The target is the DUF4920 domain-containing protein from Marinihelvus fidelis.

Target sequence: MGDVTRLSAPVESTAEYEVFGDAMTDKAPGLSVSEAVASLGDNGPESVRVTTTINKVCQKKGCFFIAQEGDTVVRVTFHDYAFFIPTDTAGKPVTLVGELVRTPISQAQADHYADDLGEAPEPIAGAFEYAIEASSVLIQR

Starting minibinder sequence: LREALRELREALREFREADRNPGLEIEAWRAAYRSNAVVRQNRRFFRRFRPELLRILKRFFEARNEYEYRRALRELIRIARELIREAEQ

Modelled complex:
Amino acid sequence: MGDVTRLSAPVESTAEYEVFGDAMTDKAPGLSVSEAVASLGDNGPESVRVTTTINKVCQKKGCFFIAQEGDTVVRVTFHDYAFFIPTDTAGKPVTLVGELVRTPISQAQADHYADDLGEAPEPIAGAFEYAIEASSVLIQR
Amino acid sequence: LREALRELREALREFREADRNPGLEIEAWRAAYRSNAVVRQNRRFFRRFRPELLRILKRFFEARNEYEYRRALRELIRIARELIREAEQ
């Protein structure tokens, strides 16, 4: 048992990257998080391909990660809990395919997410989040 | 479905063992992940159970403390039994 949890095996693994979830046949870079959010016309859902850096990972199971570009924050979860990412992937570049939404969050949801990240809760007022439910995730080594 | 049934029965055993032994949380997570995989691989057959299974999985994987974890684990036990019963018909 180590400090790293890897509940899912990659569907493709090379010296340079691992792919989790659905196979990713087109590995071209996608939009940045900022570009994807800027292009969202309403609350979504909108299909996106995003390339960014993993900022923080759910420390228990790897069941979501946070990407942040300036003031833009996106929480990435995985479709139907069909796969998770390794818990030691913060700082690694990632390309994902999924569906982007903008959705309101409650203080209780925000507190829950902070707890999952090992962080202190912060007050929110009229908050929303940008979230991507990813079907495929390519993580650079 | 025979392979699916075998895997669901094994997962049920693992959920029950984890319910009796708090030190087996990671094993329960693996069993839940594999049960979900079985249902996904047989999506048409288990269609009517998928919405409930996904709600239970959300509570299980996102449990904030031991109390929430154990409640969700018991729901996993219940739905695993239902999935097994469906597969045995």
């Amino acid at each position: 048992m180590g400090d790293v949890t890897r509940l899912s095996a990659p569907v493709e693994s090379t010296a340079e990257y691992e792919v989790f979830g659905d196979a990713m046949t087109d590995k071209a870079p996608g939009l940045s998080v900022s570009e994807a959010v800027a292009s969202l016309g309403d609350n979504g859902p909108e299909s996106v391909r995003v390339t960014t850096t993993i900022n923080k990972v759910c420390q228990k199971k790897g069941c979501f990660f946070i990407a942040q570009e300036g003031d833009t924050v996106v929480r990435v979860t995985f479709h139907d809990y069909a796969f998770f990412i390794p818990t030691d992937t913060a700082g690694k570049p990632v390309t994902l395919v999924g569906e982007l939404v903008r959705t309101p969050i409650s203080q209780a949801q925000a507190d829950h997410y902070a707890d999952d990240l090992g962080e202190a809760p912060e007050p929110i007022a009229g908050a929303f989040e940008y979230a991507i439910e990813a079907s495929s995730v390519l993580i650079q080594r | 479905l025979r392979e699916a049934l075998r895997e669901l029965r094994e997962a049920l055993r693992e959920f029950r063992e984890a319910d009796r032994n708090p030190g087996l949380e990671i094993e329960a997570w693996r069993a839940a992940y594999r049960s979900n995989a079985v249902v996904r691989q047989n999506r048409r057959f288990f269609r009517r159970f998928r919405p409930e299974l996904l709600r239970i999985l959300k509570r299980f994987f996102e449990a904030r403390n031991e109390y929430e974890y154990r409640r969700a684990l018991r729901e996993l036990i219940r739905i695993a039994r239902e999935l097994i019963r469906e597969a045995e018909q």

All structures and outcomes here are computed predictions, and none has been checked by experiment.

## Step 1: Tyr33Arg and Lys58Arg

What happens when the binder takes Tyr33Arg in helix 2 and Lys58Arg in helix 3? By the model, it is less likely to bind, so the starting design remains the running best. Originally, Tyr33 rests against target Ser8 and Lys58 against target Tyr81. The variant has no reliable placement on the target, and this step cannot separate the two substitutions.

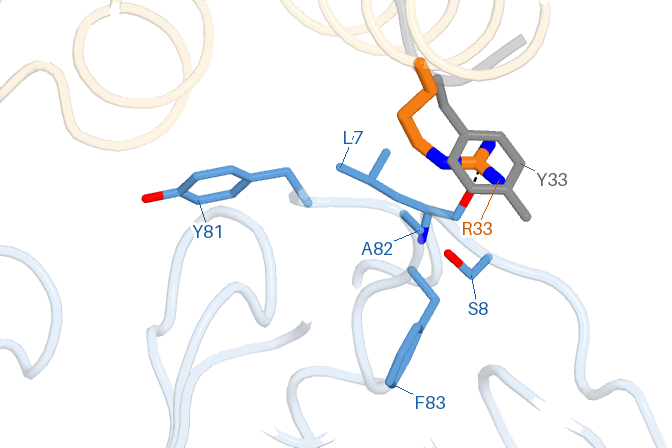
Tyr33Arg, with the old side chain gray, the new one orange, and target Leu7, Ser8, Tyr81, Ala82 and Phe83 blue. Only one of the repeated predictions is pictured each time, with dashes for its possible hydrogen bonds; a bond that most other predictions lack is treated as absent in the text.

## Step 2: Ser35Leu

Does Ser35Leu, in helix 2, make a difference? Predicted affinity is about the same, and serine stays. Neither the small polar residue nor the larger hydrophobic one keeps in contact with the target, which probably explains the indifference.

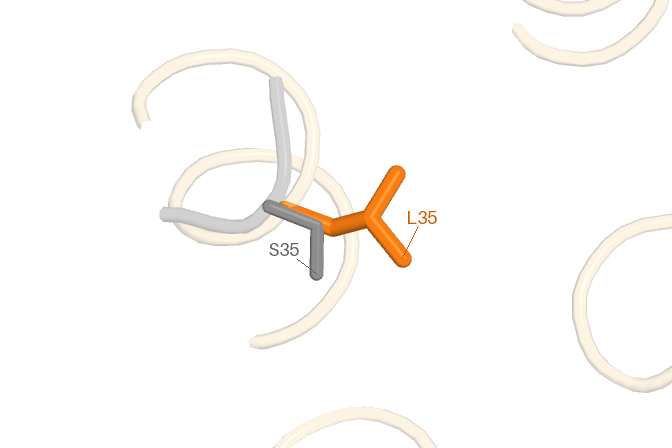
Ser35Leu, with no target residue near enough to draw.

## Step 3: Leu54Asn

How does Leu54Asn in helix 3 fare? It is expected to reduce affinity and is dropped. Leu54 lies against target Asp80, whereas the asparagine variant cannot be positioned with confidence. The two side chains are similar in size, so the loss may come from putting a polar amide where a nonpolar surface fits.

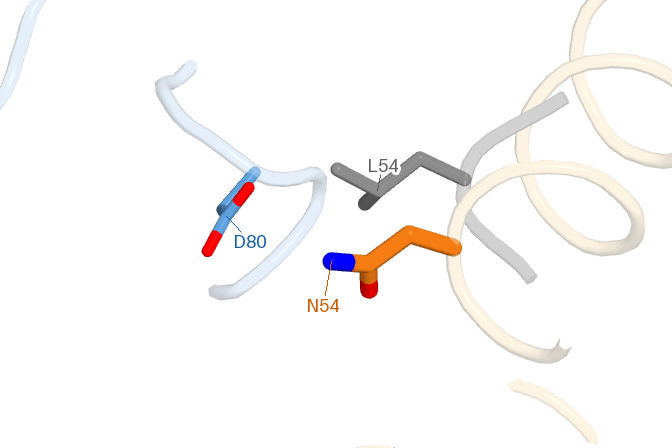
Leu54Asn beside target Asp80.

## Step 4: Tyr33Ile and Phe61Asp

What comes of pairing Tyr33Ile with Phe61Asp, near the end of helix 3? The model finds this design less likely to bind, and neither substitution is kept. In the running best, Tyr33 touches target Ser8, while Phe61 nestles among target Lys61, Tyr81 and Phe84 and makes a backbone hydrogen bond to that lysine. The variant's pose is uncertain. Aspartate seems ill suited to aromatic surroundings, though the isoleucine could also contribute.

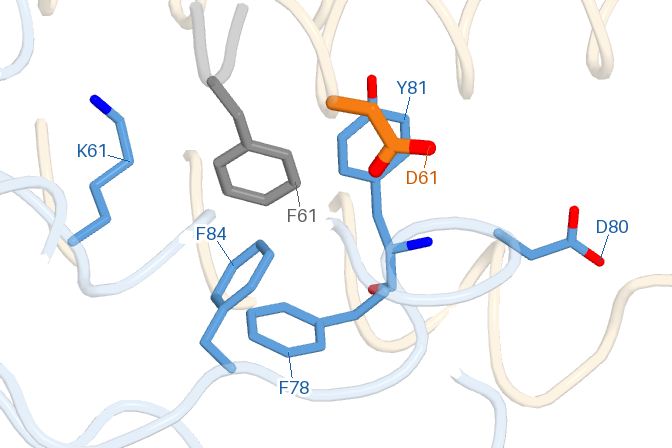
Phe61Asp, laid onto the earlier design's pose, with target Lys61, Phe78, Asp80, Tyr81 and Phe84.

## Step 5: Phe61Glu

What does Phe61Glu do by itself? Affinity is expected to fall, so phenylalanine stays. The ring that met target Lys61, Tyr81 and Phe84 is gone, and no dependable pose emerges. Burying a carboxylate means stripping away its water, a cost that this largely nonpolar site probably cannot repay, even with a lysine nearby.

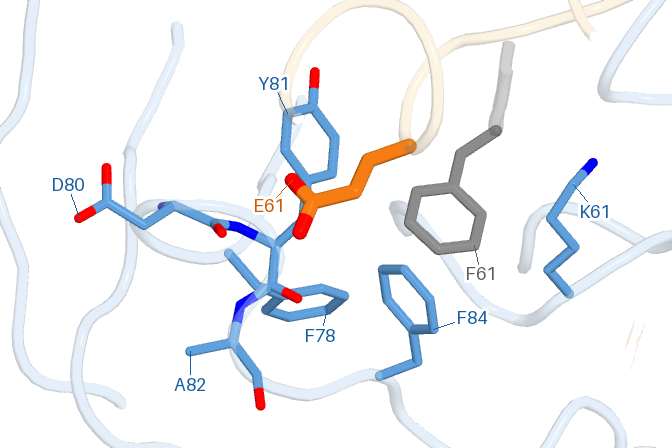
Phe61Glu, laid onto the earlier design's pose, with target residues including Lys61, Tyr81 and Phe84.

## Step 6: Arg50Leu

How does the design respond to Arg50Leu in helix 3? It is about as likely to bind, by the model, and the running best is unchanged. Arg50 forms a salt bridge with target Asp80, while leucine makes no lasting contact. Elsewhere, binder Arg30 comes to rest on target Leu7. Either the salt bridge adds little or the new contact offsets its loss.

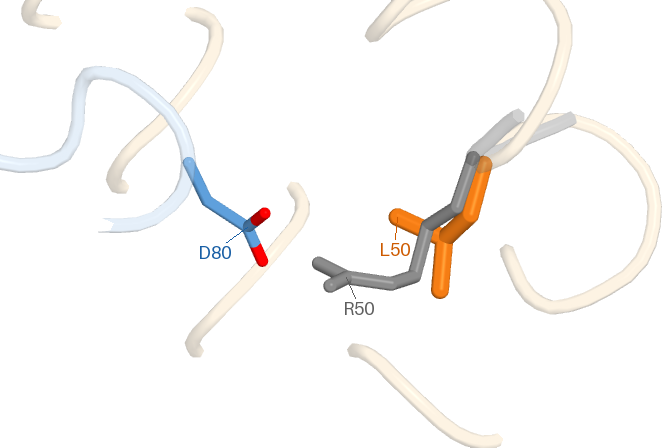
Arg50Leu near target Asp80.

## Step 7: Tyr33Arg

What if Tyr33Arg is made alone? It is expected to reduce affinity and is set aside. Tyrosine leans on target Ser8, but with arginine the binder's position becomes unclear. This substitution is therefore harmful without Lys58Arg, perhaps because a flexible, charged side chain sits poorly near target Leu7 and Phe84.

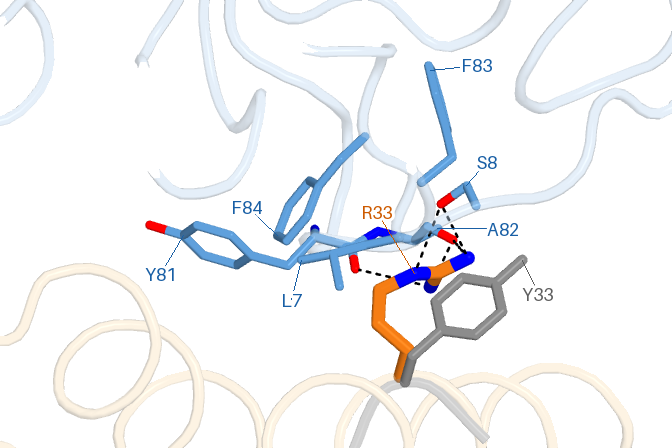
Tyr33Arg with target Leu7, Ser8, Tyr81, Ala82, Phe83 and Phe84.

## Step 8: Leu57Arg

Where does Leu57Arg, in helix 3, lead? The variant is less likely to bind, by the model, and leucine is retained. Leu57 only grazes target Tyr81, yet arginine leaves the complex without a trustworthy pose. Losing so light a contact hardly explains this; the added length and charge may be hard to accommodate.

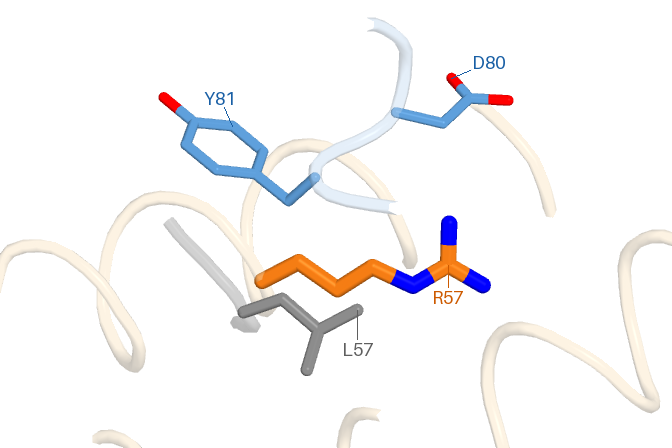
Leu57Arg beside target Asp80 and Tyr81.

## Step 9: Leu54Phe

What is the effect of Leu54Phe? Lower affinity is predicted, so it is not carried forward. Leucine fits against target Asp80, while the phenylalanine variant has no convincing placement. Together with Leu54Asn, this suggests that the position depends on size and shape as well as hydrophobicity.

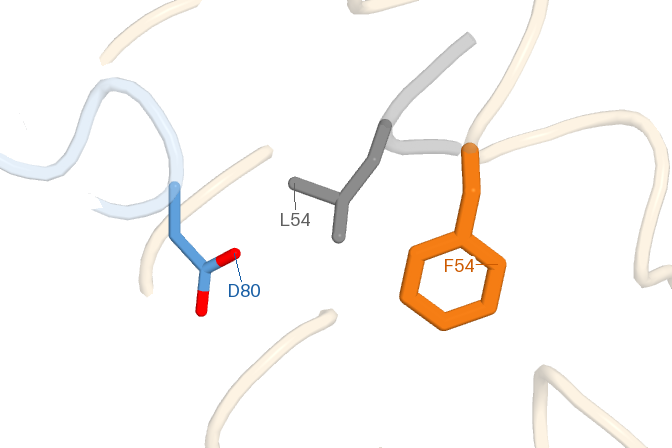
Leu54Phe next to target Asp80.

## Step 10: Phe61Val and Glu62Ile

How do Phe61Val and Glu62Ile perform together at the end of helix 3? They are expected to reduce affinity, and both are discarded. Before the change, Phe61 contacts target Lys61, Tyr81 and Phe84, and Glu62 has a hydrogen bond to target Tyr81 and a backbone one to target His112. Afterward, the pose is too uncertain to read. Valine may be too small to replace the ring, but its effect is not isolated.

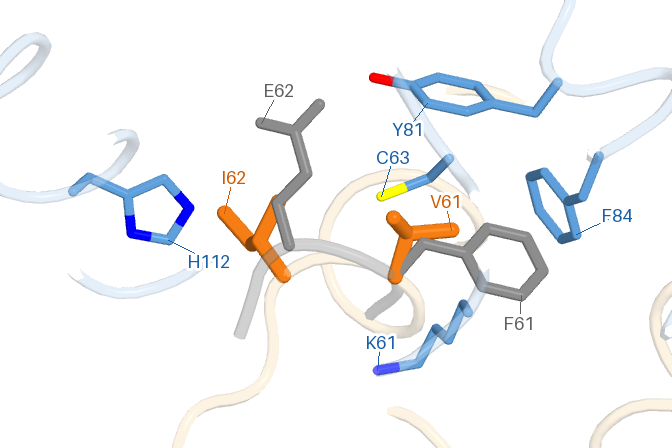
Phe61Val and Glu62Ile with target Lys61, Cys63, Tyr81, Phe84 and His112.

## Step 11: Leu57Met

Does Leu57Met shift the prediction? Expected affinity hardly moves, and leucine stays. Its faint touch on target Tyr81 gives way to no consistent contact. Tolerance of uncharged methionine suggests that the trouble with Leu57Arg comes from what arginine introduces.

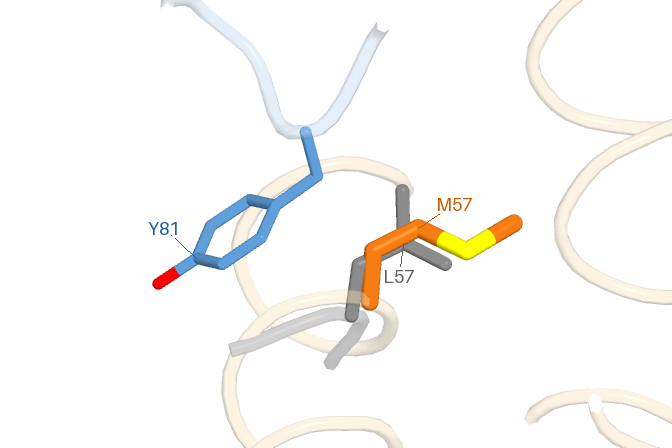
Leu57Met near target Tyr81.

## Step 12: Arg64Glu

What follows from Arg64Glu, a charge reversal in the loop after helix 3? Binding is about equally likely, by the model, so the running best stands. Arg64 lies against target His112, and glutamate holds no steady contact. That packing appears dispensable in this design.

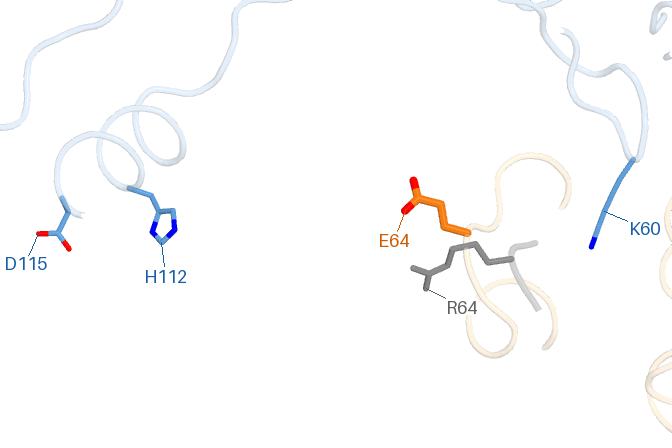
Arg64Glu with target Lys60, His112 and Asp115.

## Step 13: Glu62Arg

And the opposite reversal, Glu62Arg? It leaves predicted affinity roughly unchanged and is not adopted. The hydrogen bond to target Tyr81 disappears, while the backbone hydrogen bond to target His112 survives. The glutamate side chain therefore seems to matter little here.

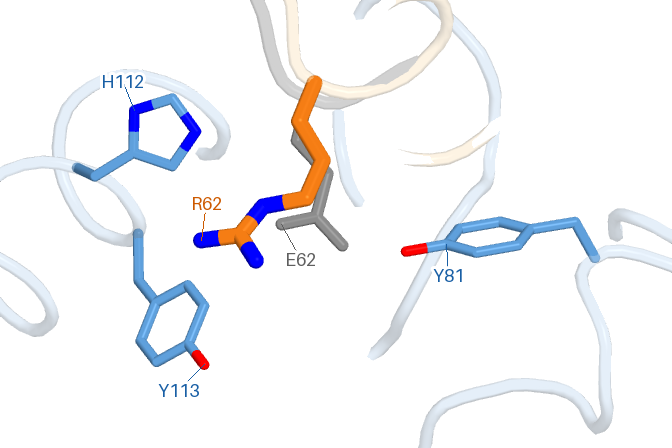
Glu62Arg with target Tyr81, His112 and Tyr113.

## Step 14: Asn36Leu and Arg50Trp

What happens with Asn36Leu in helix 2 plus Arg50Trp? The pair makes binding less likely, by the model, and is dropped. Asn36 hydrogen-bonds to the backbone of target Asp80 and Tyr81, and Arg50 pairs with the charge of that aspartate. The variant cannot be placed reliably. Leucine's side chain cannot form hydrogen bonds, a plausible cause, but the bulky tryptophan may share responsibility.

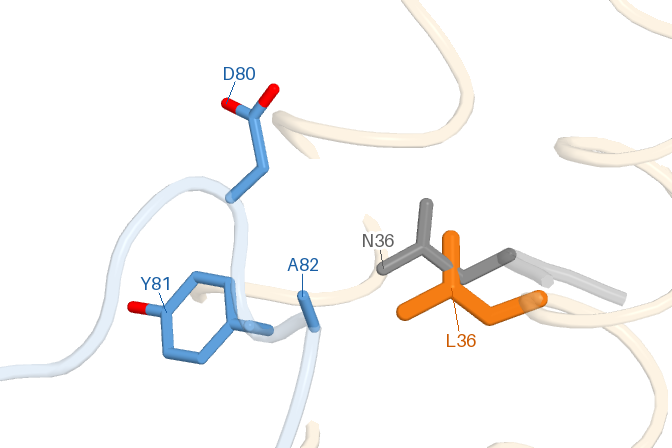
Asn36Leu with target Asp80, Tyr81 and Ala82.

## Step 15: Phe15Leu

Does Phe15Leu, in helix 1, matter? It is expected to enhance affinity and enters the running best. Neither residue has a persistent target contact, although binder Tyr33 now also touches target Ala82. The contacts do not clearly explain the gain; a shift in how the helices pack together is one possibility.

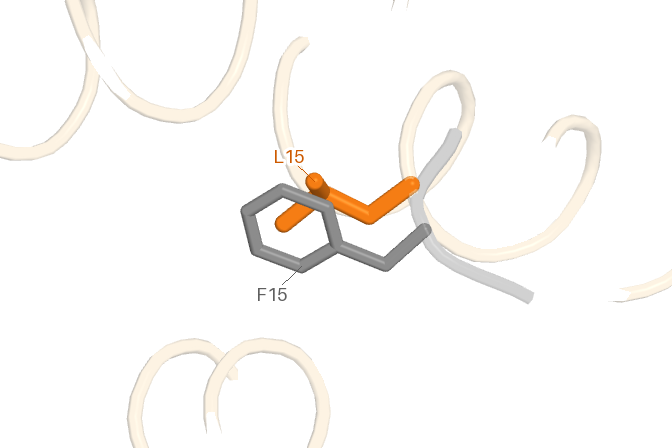
Phe15Leu, with no target residue close enough to show.

## Step 16: Arg50Tyr

With Leu15 in place, how does Arg50Tyr fare? The design is more likely to bind, by the model, and becomes the running best. Tyrosine replaces the salt bridge to target Asp80 with a hydrogen bond and packing against the same residue, while binder Tyr33 loses touch with target Ala82. Offering both a hydroxyl and a ring may be what sets tyrosine apart from arginine and leucine.

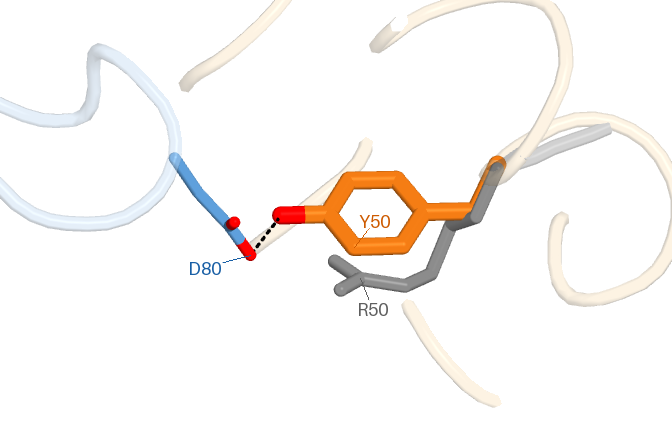
Arg50Tyr beside target Asp80.

## Step 17: Tyr33Leu and Ser35Phe

What do Tyr33Leu and Ser35Phe do together? They are expected to enhance affinity greatly, and both join the running best. Just before this step, Tyr33 contacts target Leu7, Ser8 and Phe84; leucine keeps only the hydrophobic partners, Leu7 and Phe84. Binder Arg30 gains a hydrogen bond to the backbone of target Arg6 and settles against target Leu7. Phe35, like the serine, makes no regular target contact. The smaller leucine may let helix 2 seat more snugly, but neither substitution can be credited alone.

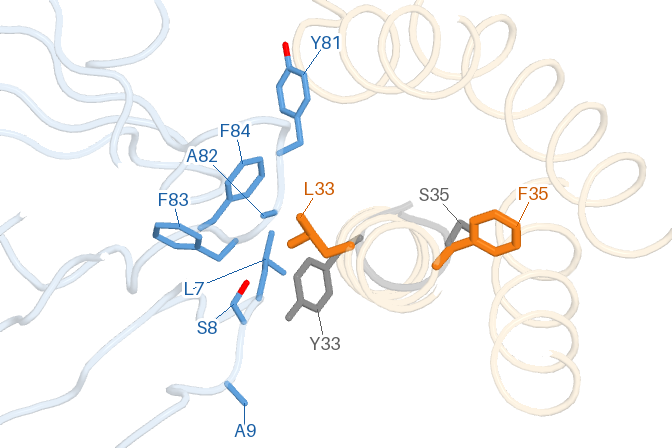
Tyr33Leu and Ser35Phe with target residues including Leu7, Ser8 and Phe84.

## Step 18: Phe61Trp

How does the larger ring of Phe61Trp compare? By the model, this variant is less likely to bind, and phenylalanine stays. Tryptophan preserves the packing with target Lys61, Tyr81 and Phe84 and the backbone hydrogen bond to the lysine. However, hydrogen bonds are lost from binder Arg30 to target Arg6 and from binder Glu62 to target Tyr81. The extra bulk may nudge the binder out of alignment.

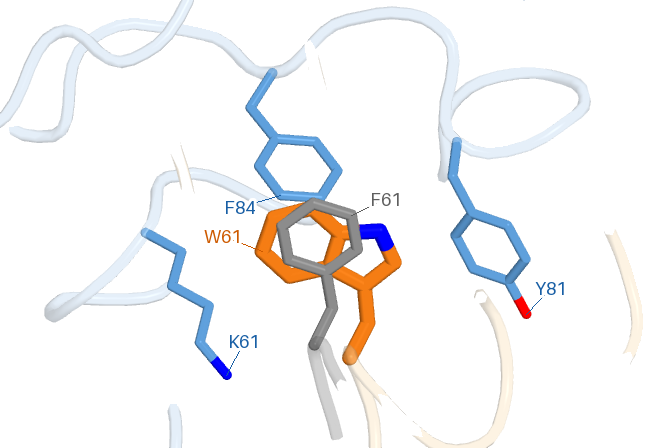
Phe61Trp with target Lys61, Tyr81 and Phe84.

## Step 19: Arg64Glu

What does Arg64Glu do in the present running best? Predicted affinity stays about level, and arginine is retained. Here both side chains hydrogen-bond to target His112 and rest against it. Histidine can donate or accept hydrogen bonds, which may be why either serves.

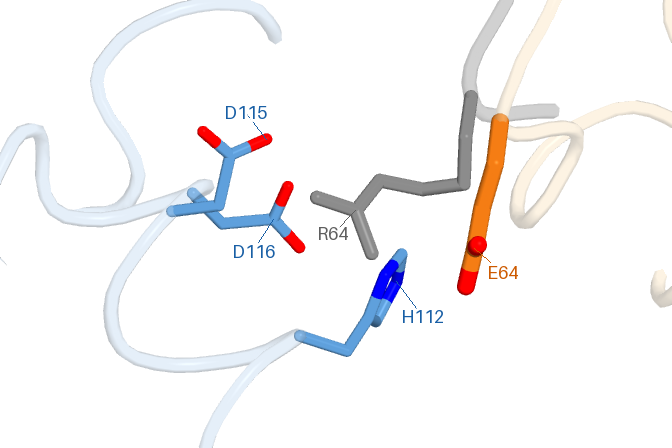
Arg64Glu with target His112, Asp115 and Asp116.

## What the target wants

The overall best design comes from step 17 and carries Phe15Leu, Tyr33Leu, Ser35Phe and Arg50Tyr. By the model, it is far more likely to bind than the starting design, and its interface is predicted with confidence.

Final sequence: LREALRELREALRELREADRNPGLEIEAWRAALRFNAVVRQNRRFFRRFYPELLRILKRFFEARNEYEYRRALRELIRIARELIREAEQ

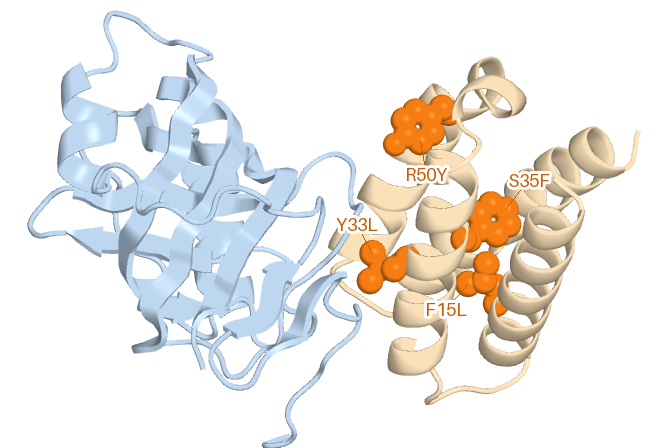
The whole final complex, with the target pale blue, the binder pale orange and the side chains that differ from the start as orange spheres.

The predictions favor well-fitted hydrophobic side chains against target Leu7, Tyr81 and Phe84. Binder position 61 does best with phenylalanine, while glutamate and tryptophan each fall short. At binder position 33, leucine is favored when accompanied by Phe35. Binder Trp29 and Arg30, never substituted, also cover target Leu7, and binder Leu57 and Lys58 lie against target Tyr81.

Around target Asp80, the favored arrangement combines polar contacts with packing: tyrosine at binder position 50, leucine at 54, a salt bridge from Arg40, and hydrogen bonds from Asn36 to the target backbone. The separate contributions of those last two residues are untested. Away from the interface, the binder does better with leucine than phenylalanine at position 15.

Binder positions 62 and 64 tolerate charge reversal. The predictions favor avoiding arginine at 33 and 57, asparagine or phenylalanine at 54, and an acidic or oversized side chain at 61.